The target was an endonuclease/exonuclease/phosphatase from Cyanophyceae.

Target sequence: MFRLNTAEQVLIENHQFSLMVIDQASLRILNWNIAKNNHRHEWLQDFSKLVEWYPPDLIFLQEFRFDSTLKKPFYCDAMSWQFAPNMSNPYTDQHFGVLTASKVKHQSGKSFLTQACEPFLNTPKVSLITEYSLAGSKQTLLAVNIHGINFVSTRKFQSQLQQLEAQLTIHPGPIILSGDFNTWNEYRMKVLQTMVRRLDLRQVTFSSAHYKNLKQFFDYPLDHIFYRGFTQCLGSEIVLGELSSSDHSPLVVELMLH

Starting binder sequence: DDELRRLFKDKDAILLVLGILSFFFSNGFDLTVREFFRSLRTGDPRFFRLLDEFLREVFDFDEEEVEHFRRKFYKHFKRYFDRFD

In silico complex, binder last:
Amino acid sequence: MFRLNTAEQVLIENHQFSLMVIDQASLRILNWNIAKNNHRHEWLQDFSKLVEWYPPDLIFLQEFRFDSTLKKPFYCDAMSWQFAPNMSNPYTDQHFGVLTASKVKHQSGKSFLTQACEPFLNTPKVSLITEYSLAGSKQTLLAVNIHGINFVSTRKFQSQLQQLEAQLTIHPGPIILSGDFNTWNEYRMKVLQTMVRRLDLRQVTFSSAHYKNLKQFFDYPLDHIFYRGFTQCLGSEIVLGELSSSDHSPLVVELMLH
Amino acid sequence: DDELRRLFKDKDAILLVLGILSFFFSNGFDLTVREFFRSLRTGDPRFFRLLDEFLREVFDFDEEEVEHFRRKFYKHFKRYFDRFD
Repeated sequence: MFRLNTAEQVLIENHQFSLMVIDQASLRILNWNIAKNNHRHEWLQDFSKLVEWYPPDLIFLQEFRFDSTLKKPFYCDAMSWQFAPNMSNPYTDQHFGVLTASKVKHQSGKSFLTQACEPFLNTPKVSLITEYSLAGSKQTLLAVNIHGINFVSTRKFQSQLQQLEAQLTIHPGPIILSGDFNTWNEYRMKVLQTMVRRLDLRQVTFSSAHYKNLKQFFDYPLDHIFYRGFTQCLGSEIVLGELSSSDHSPLVVELMLH
Repeated sequence: DDELRRLFKDKDAILLVLGILSFFFSNGFDLTVREFFRSLRTGDPRFFRLLDEFLREVFDFDEEEVEHFRRKFYKHFKRYFDRFD
């Protein structure tokens, strides 16, 4: 039986890092709901291929399985990471939530649990905001990793978005907002799009030829990436091929910072 | 259910169907997976009455959300009717 996580906790694991600021002209973003499969050999092989094909600067994972008994619960070369749980098993030391990783050391991280819970497991969903220094700027980049609350009314989904908006509206610098929003109907999409417009965020678009490869429920894509404070989007990919270890496809986006 | 998992590959859809089946069972409507889809396909009034109750009580949906979900639910699962015939 999973226990409701009522404490806002962020777990940090960092073997080694050499970068303290973002000093690149562009950032490659990887977003992937991994369906709790990161303990499986197949996922480890898929993830290894993915990062080889598209070496990322920032990684946003949803449904990450964190096993505190492992020496390396997550590994990607030269990256630091933060993990924010929404569910915990007190008998097995396993936690589930979102993980954000970066080549650059995060300055801070803060998690947000939904006030409402999903019906079947009676668990909240979680979002994680991490902050990174930018070379030559007093501003910081906020990276927002969201797993949207599902199987509840649109009002409860809107409440989750309002939690995040309160943090984002006061931030003057660049923002990346990425995750699995569980936007399976037009009412959820309208609430999300309204917030996106208020925050002056742009939505990453993907090739219409591959649109059906986006993870969808009731014919609505669930995974989205939004950004602000970047000069342009250099490219976006729905990663196709032999990566079958999750029911979601990985999303890759390259954003030009300067 | 192994049969459901094999046919769908969408964990949210599996969780939804199992949740509805559990709710129906608690309300005296004990269906197999095959009977569930047959009742959906045939438009069984008891099925839809209990589905509406599930959406209101478990998901806390208002009337508009119930009607929208029911329409999308039918359209989505219509593609599987032949597999459970």

All structures and binding effects described here were predicted by computer, not measured.

The first design made the replacements D12L, F59M and E64D, and came out ahead in the prediction. Binder position 12 stayed against the target's F151 and F217, rings that probably suited leucine better than a charged aspartate. In helix 4, M59 kept the contact with target F151 and the backbone hydrogen bond to S153, but left P119 and F120. The shorter D64 lost a hydrogen bond to target Y187. No replacement could be credited alone, and all three entered the running best.

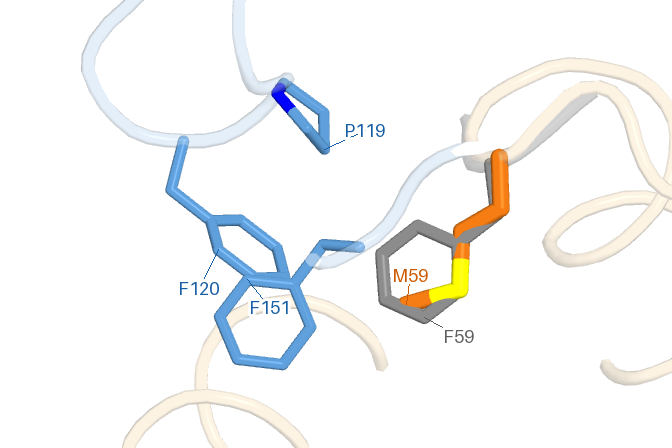
F59M beside target P119, F120 and F151, with the old side chain gray, the new one orange and target residues blue. Only one of the repeated predictions is pictured each time, with dashes for its possible hydrogen bonds; the text follows the consensus of the predictions, so the two can differ.

The second design, with D10P, V58L and D60E, was predicted to bind far worse. In the running best, the loop residue D10 lay against target F217, V58 met target P119, and D60 formed a salt bridge with target K156. The variant could not be placed reliably, so its contacts were unknown. Proline may have restricted the loop.

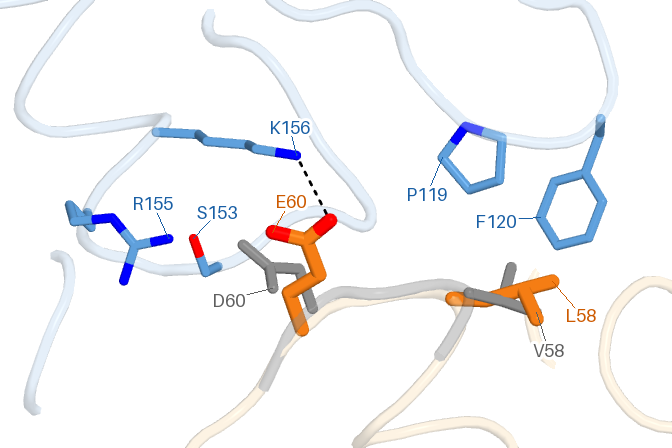
D60E and V58L near target P119, F120, S153, R155 and K156.

With L15S, E53R and K72R, the third design came out about level in the prediction. In helix 5, R72 still touched target F218 and added a salt bridge to D219 and hydrogen bonds to Y220 and the F218 backbone. The small S15 kept target F151 but lost F120, while position 53 made no lasting contact. Gains and losses may have cancelled, and the running best stood.

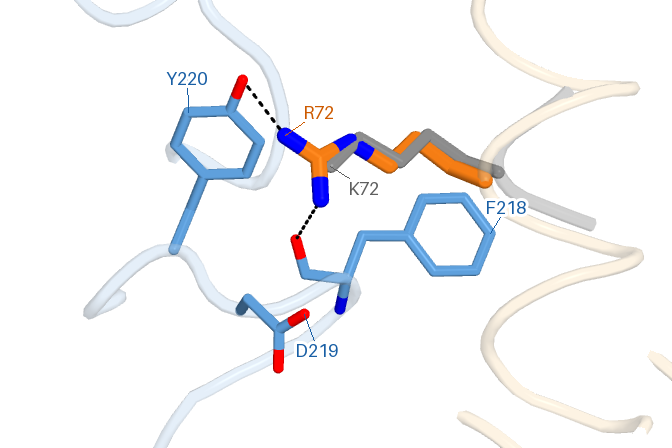
K72R beside target F218, D219 and Y220.

The fourth design combined D10Y, G19Y and E65F and was a much poorer predicted binder, with no dependable placement. Binder E65 had hydrogen-bonded to the side chain and backbone of target T154, which a phenylalanine ring cannot do. Tyrosines may also have crowded target F217 at binder position 10 and target F120 at position 19.

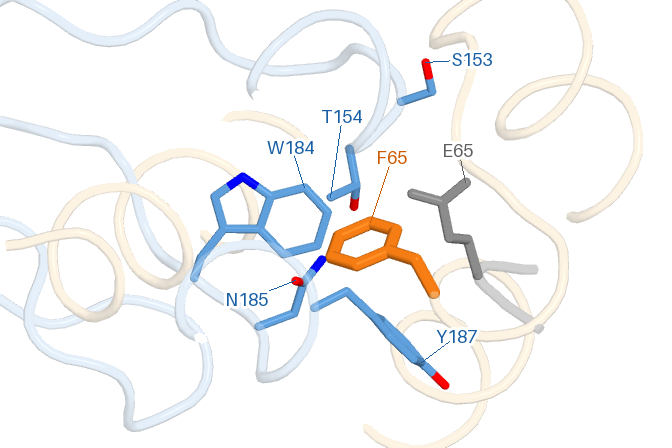
E65F, overlaid on the earlier pose, near target S153, T154 and Y187.

D10K and F73Y put the fifth design far behind in the prediction. Lysine reversed a charge beside target F217, and tyrosine added a hydroxyl to a ring that had rested on target F218. Either could have been unfavorable, but the modelled complex was too uncertain to show which.

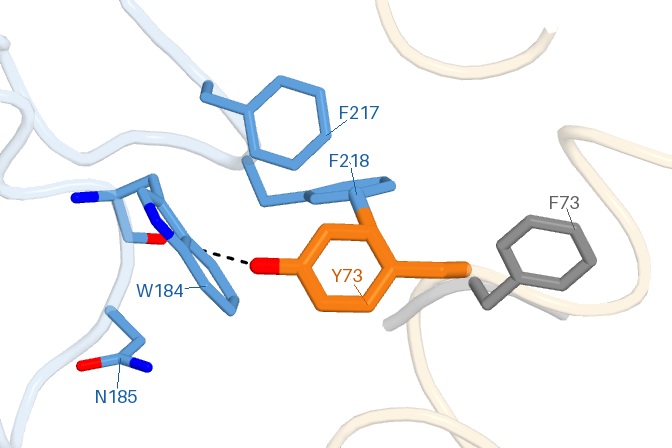
F73Y among target W184, N185, F217 and F218.

The sixth design carried D10A and L12R and was predicted to bind much worse, without a trustworthy pose. Arginine brought a charge to where L12 had nestled against target F151 and F217, a plausible penalty. Four different replacements of binder D10 had now accompanied large losses, suggesting that this aspartate mattered, although it was never changed alone.

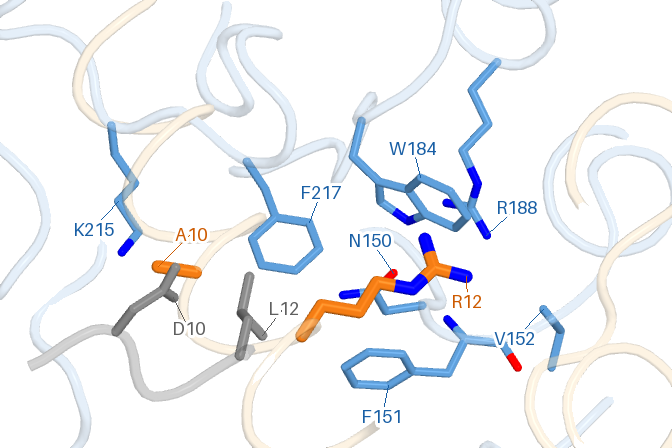
L12R and D10A, overlaid on the earlier pose, near target F151, K215 and F217.

The seventh design, with L12V, E65S and F73I, came out far behind in the prediction. The shorter V12 reached target F217 but no longer F151. S65 gave up the hydrogen bonds to target T154 and bonded to Y187 instead, while I73 stayed on target F218. The binder shifted, gaining some contacts but losing others, including D60's salt bridge to target K156. The smaller side chains perhaps could not hold the earlier arrangement.

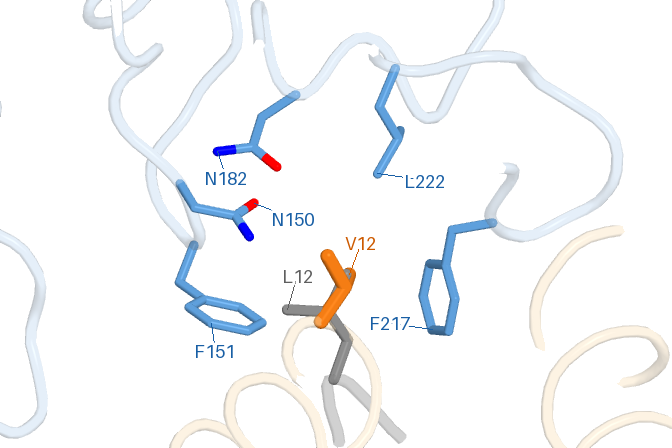
L12V near target N150, F151, F217 and L222.

L16F, D60W and F61Y made the eighth design a far poorer predicted binder. Binder L16 had touched target F151 and F217, and the loop residue F61 had lain against target V152, S153 and W184. No reliable complex emerged. Larger side chains may have overfilled these sites, and tryptophan could not have kept the salt bridge to target K156.

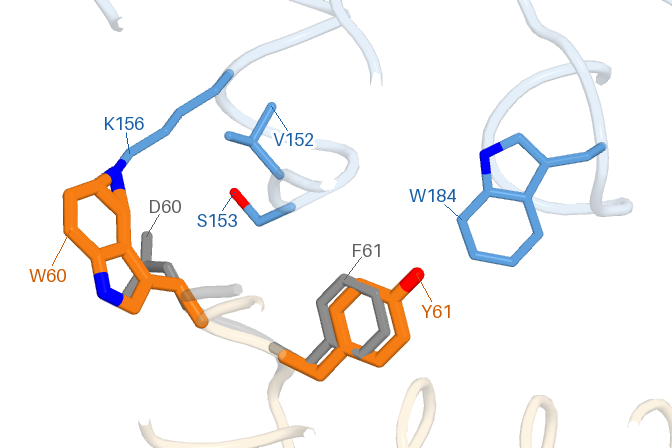
F61Y and D60W beside target V152, S153, K156 and W184.

The ninth design introduced T42R and K72D and was predicted to bind better. Position 42, in helix 3, had no persistent target contact before or after, and D72 leaned on target F218 as lysine had. Binder H68 lost its contact with target N185. These contacts did not explain the gain. Both replacements joined the running best.

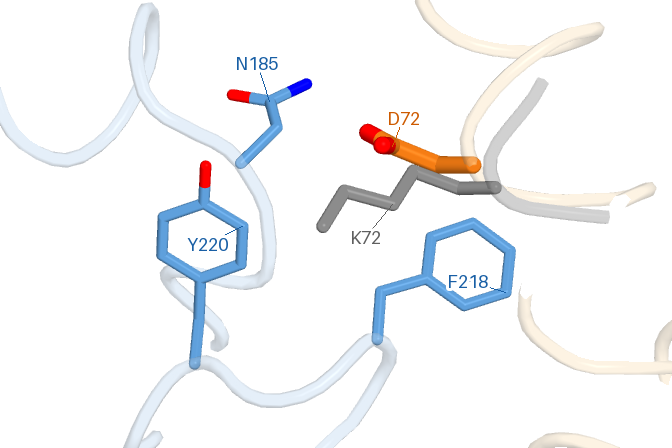
K72D beside target N185, F218 and Y220.

The tenth design, carrying L15F, F61K and R79V, fell far behind in the prediction and had no credible placement. Lysine put a charge where F61 had covered target V152, S153 and W184, probably a poor match for that largely nonpolar patch. F15 added bulk near target F120 and F151, while R79 had only grazed target D219.

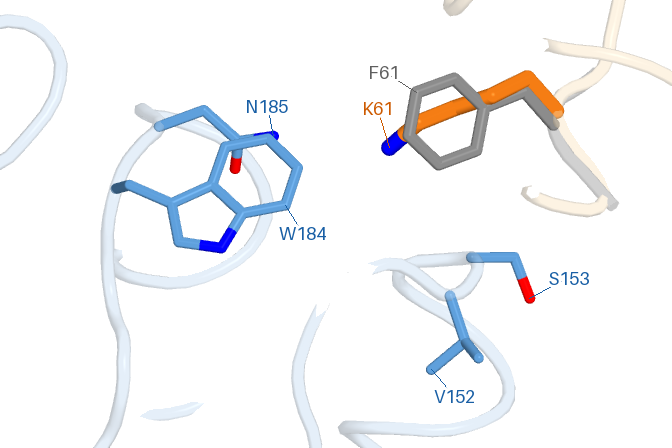
F61K, overlaid on the earlier pose, near target V152, S153 and W184.

With A13E, S22R and F54L, the eleventh design was a better predicted binder. L54 kept the contact with target F120, R22 newly brushed that ring, and E13 grazed target F217 as alanine had. Elsewhere, binder L15 reached target L121, M59 reached target F120, and the K11 backbone hydrogen-bonded to target D247, while V58 and F61 lost target P119 and W184, respectively. Repacking around target F120 may have helped. All three replacements were carried forward.

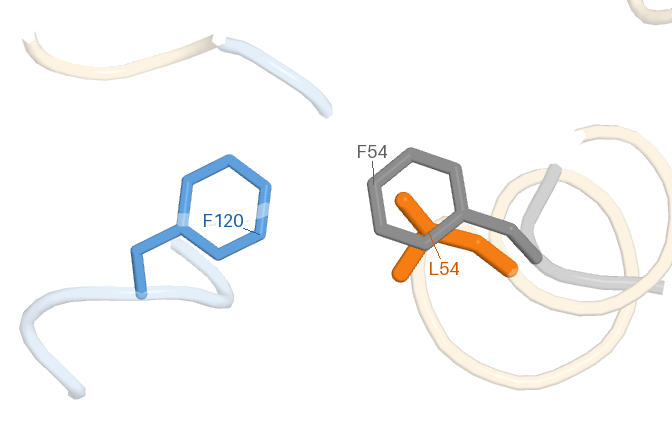
F54L beside target F120.

The twelfth design made K11V, L12T and F69Y and was predicted to bind far worse, leaving its pose unresolved. Binder K11 had lain against target A35 and hydrogen-bonded to its backbone, a bond that valine's side chain could not supply. The other replacements brought hydroxyls toward aromatic surfaces, T12 at target F151 and F217, and Y69 at target W184 and F218. Any of these might have been costly.

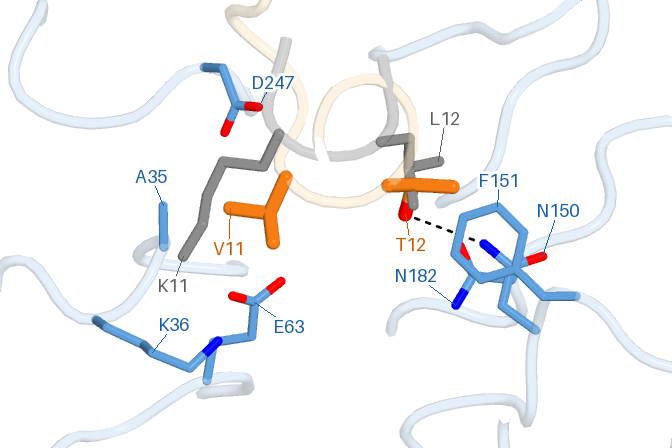
L12T and K11V near target A35, K36, F151 and D247.

M59H and K75H left the thirteenth design far behind in the prediction. H59 kept the backbone bond to target S153 and touched P119 and F120, but traded packing against F151 for a hydrogen bond to its backbone. H75 lost the salt bridge to target D219. Binder L15 also left target F120 and L121, and K11 lost its bond to target D247. The new contacts apparently did not repay these losses.

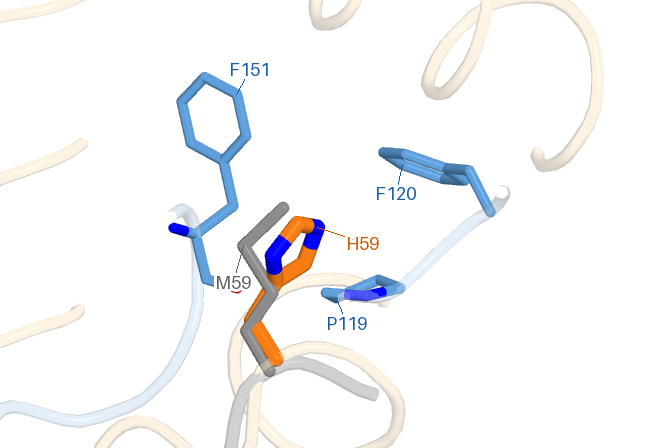
M59H beside target P119, F120 and F151.

The fourteenth design, with L15I and L18A, was predicted to bind about as well as the running best, which stayed unchanged. I15 kept target F151 but lost F120 and L121, and binder D10 left target F217. Position 18 had no stable contact in either form. As with L15S, the reach from position 15 to target F120 seemed dispensable.

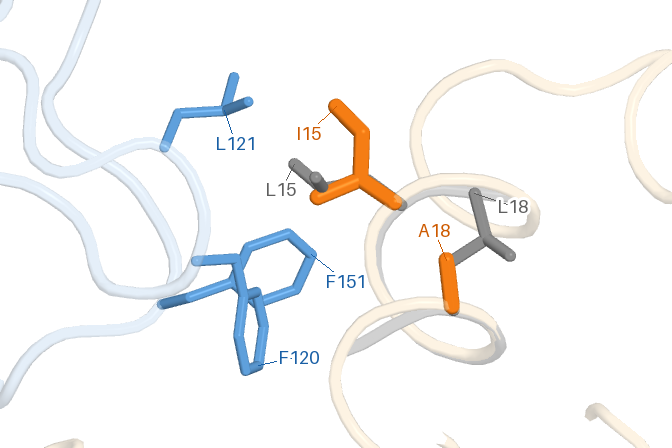
L15I and L18A near target F120, L121 and F151.

The best design overall was the eleventh, a far better predicted binder than the start. It carried D12L, A13E, S22R, T42R, F54L, F59M, E64D and K72D, and its interface was modelled with confidence.

Final binder sequence: DDELRRLFKDKLEILLVLGILRFFFSNGFDLTVREFFRSLRRGDPRFFRLLDELLREVMDFDEDEVEHFRRDFYKHFKRYFDRFD

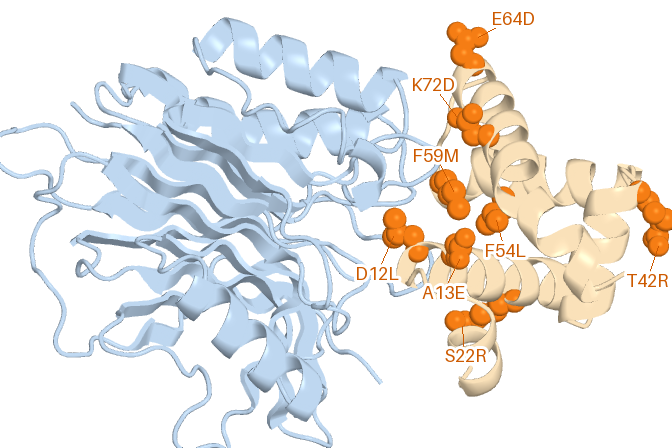
The final complex, with the target pale blue, the binder pale orange and side chains that differ from the start as orange spheres.

The predictions favored a nonpolar binder face over the target's aromatic loop residues. Binder L12 and L16 covered target F151 and F217, L54 and M59 met target F120, F61 lay on target V152 and S153, and F69 met target W184 and F218. Around that core, they favored keeping polar partners: binder D10 with target K215, K11 with target A35 and D247, D60 with target R155 and K156, E65 with target T154, and K75 with target D219. Binder position 15 tolerated serine or isoleucine, and position 72 accepted either charge.

The predictions disfavored designs that replaced binder D10, D60 or E65, put charged, polar or shorter side chains at position 12, or added polarity at 59, 61 or 69. Because every design changed several residues together, these preferences for single positions remained inferences.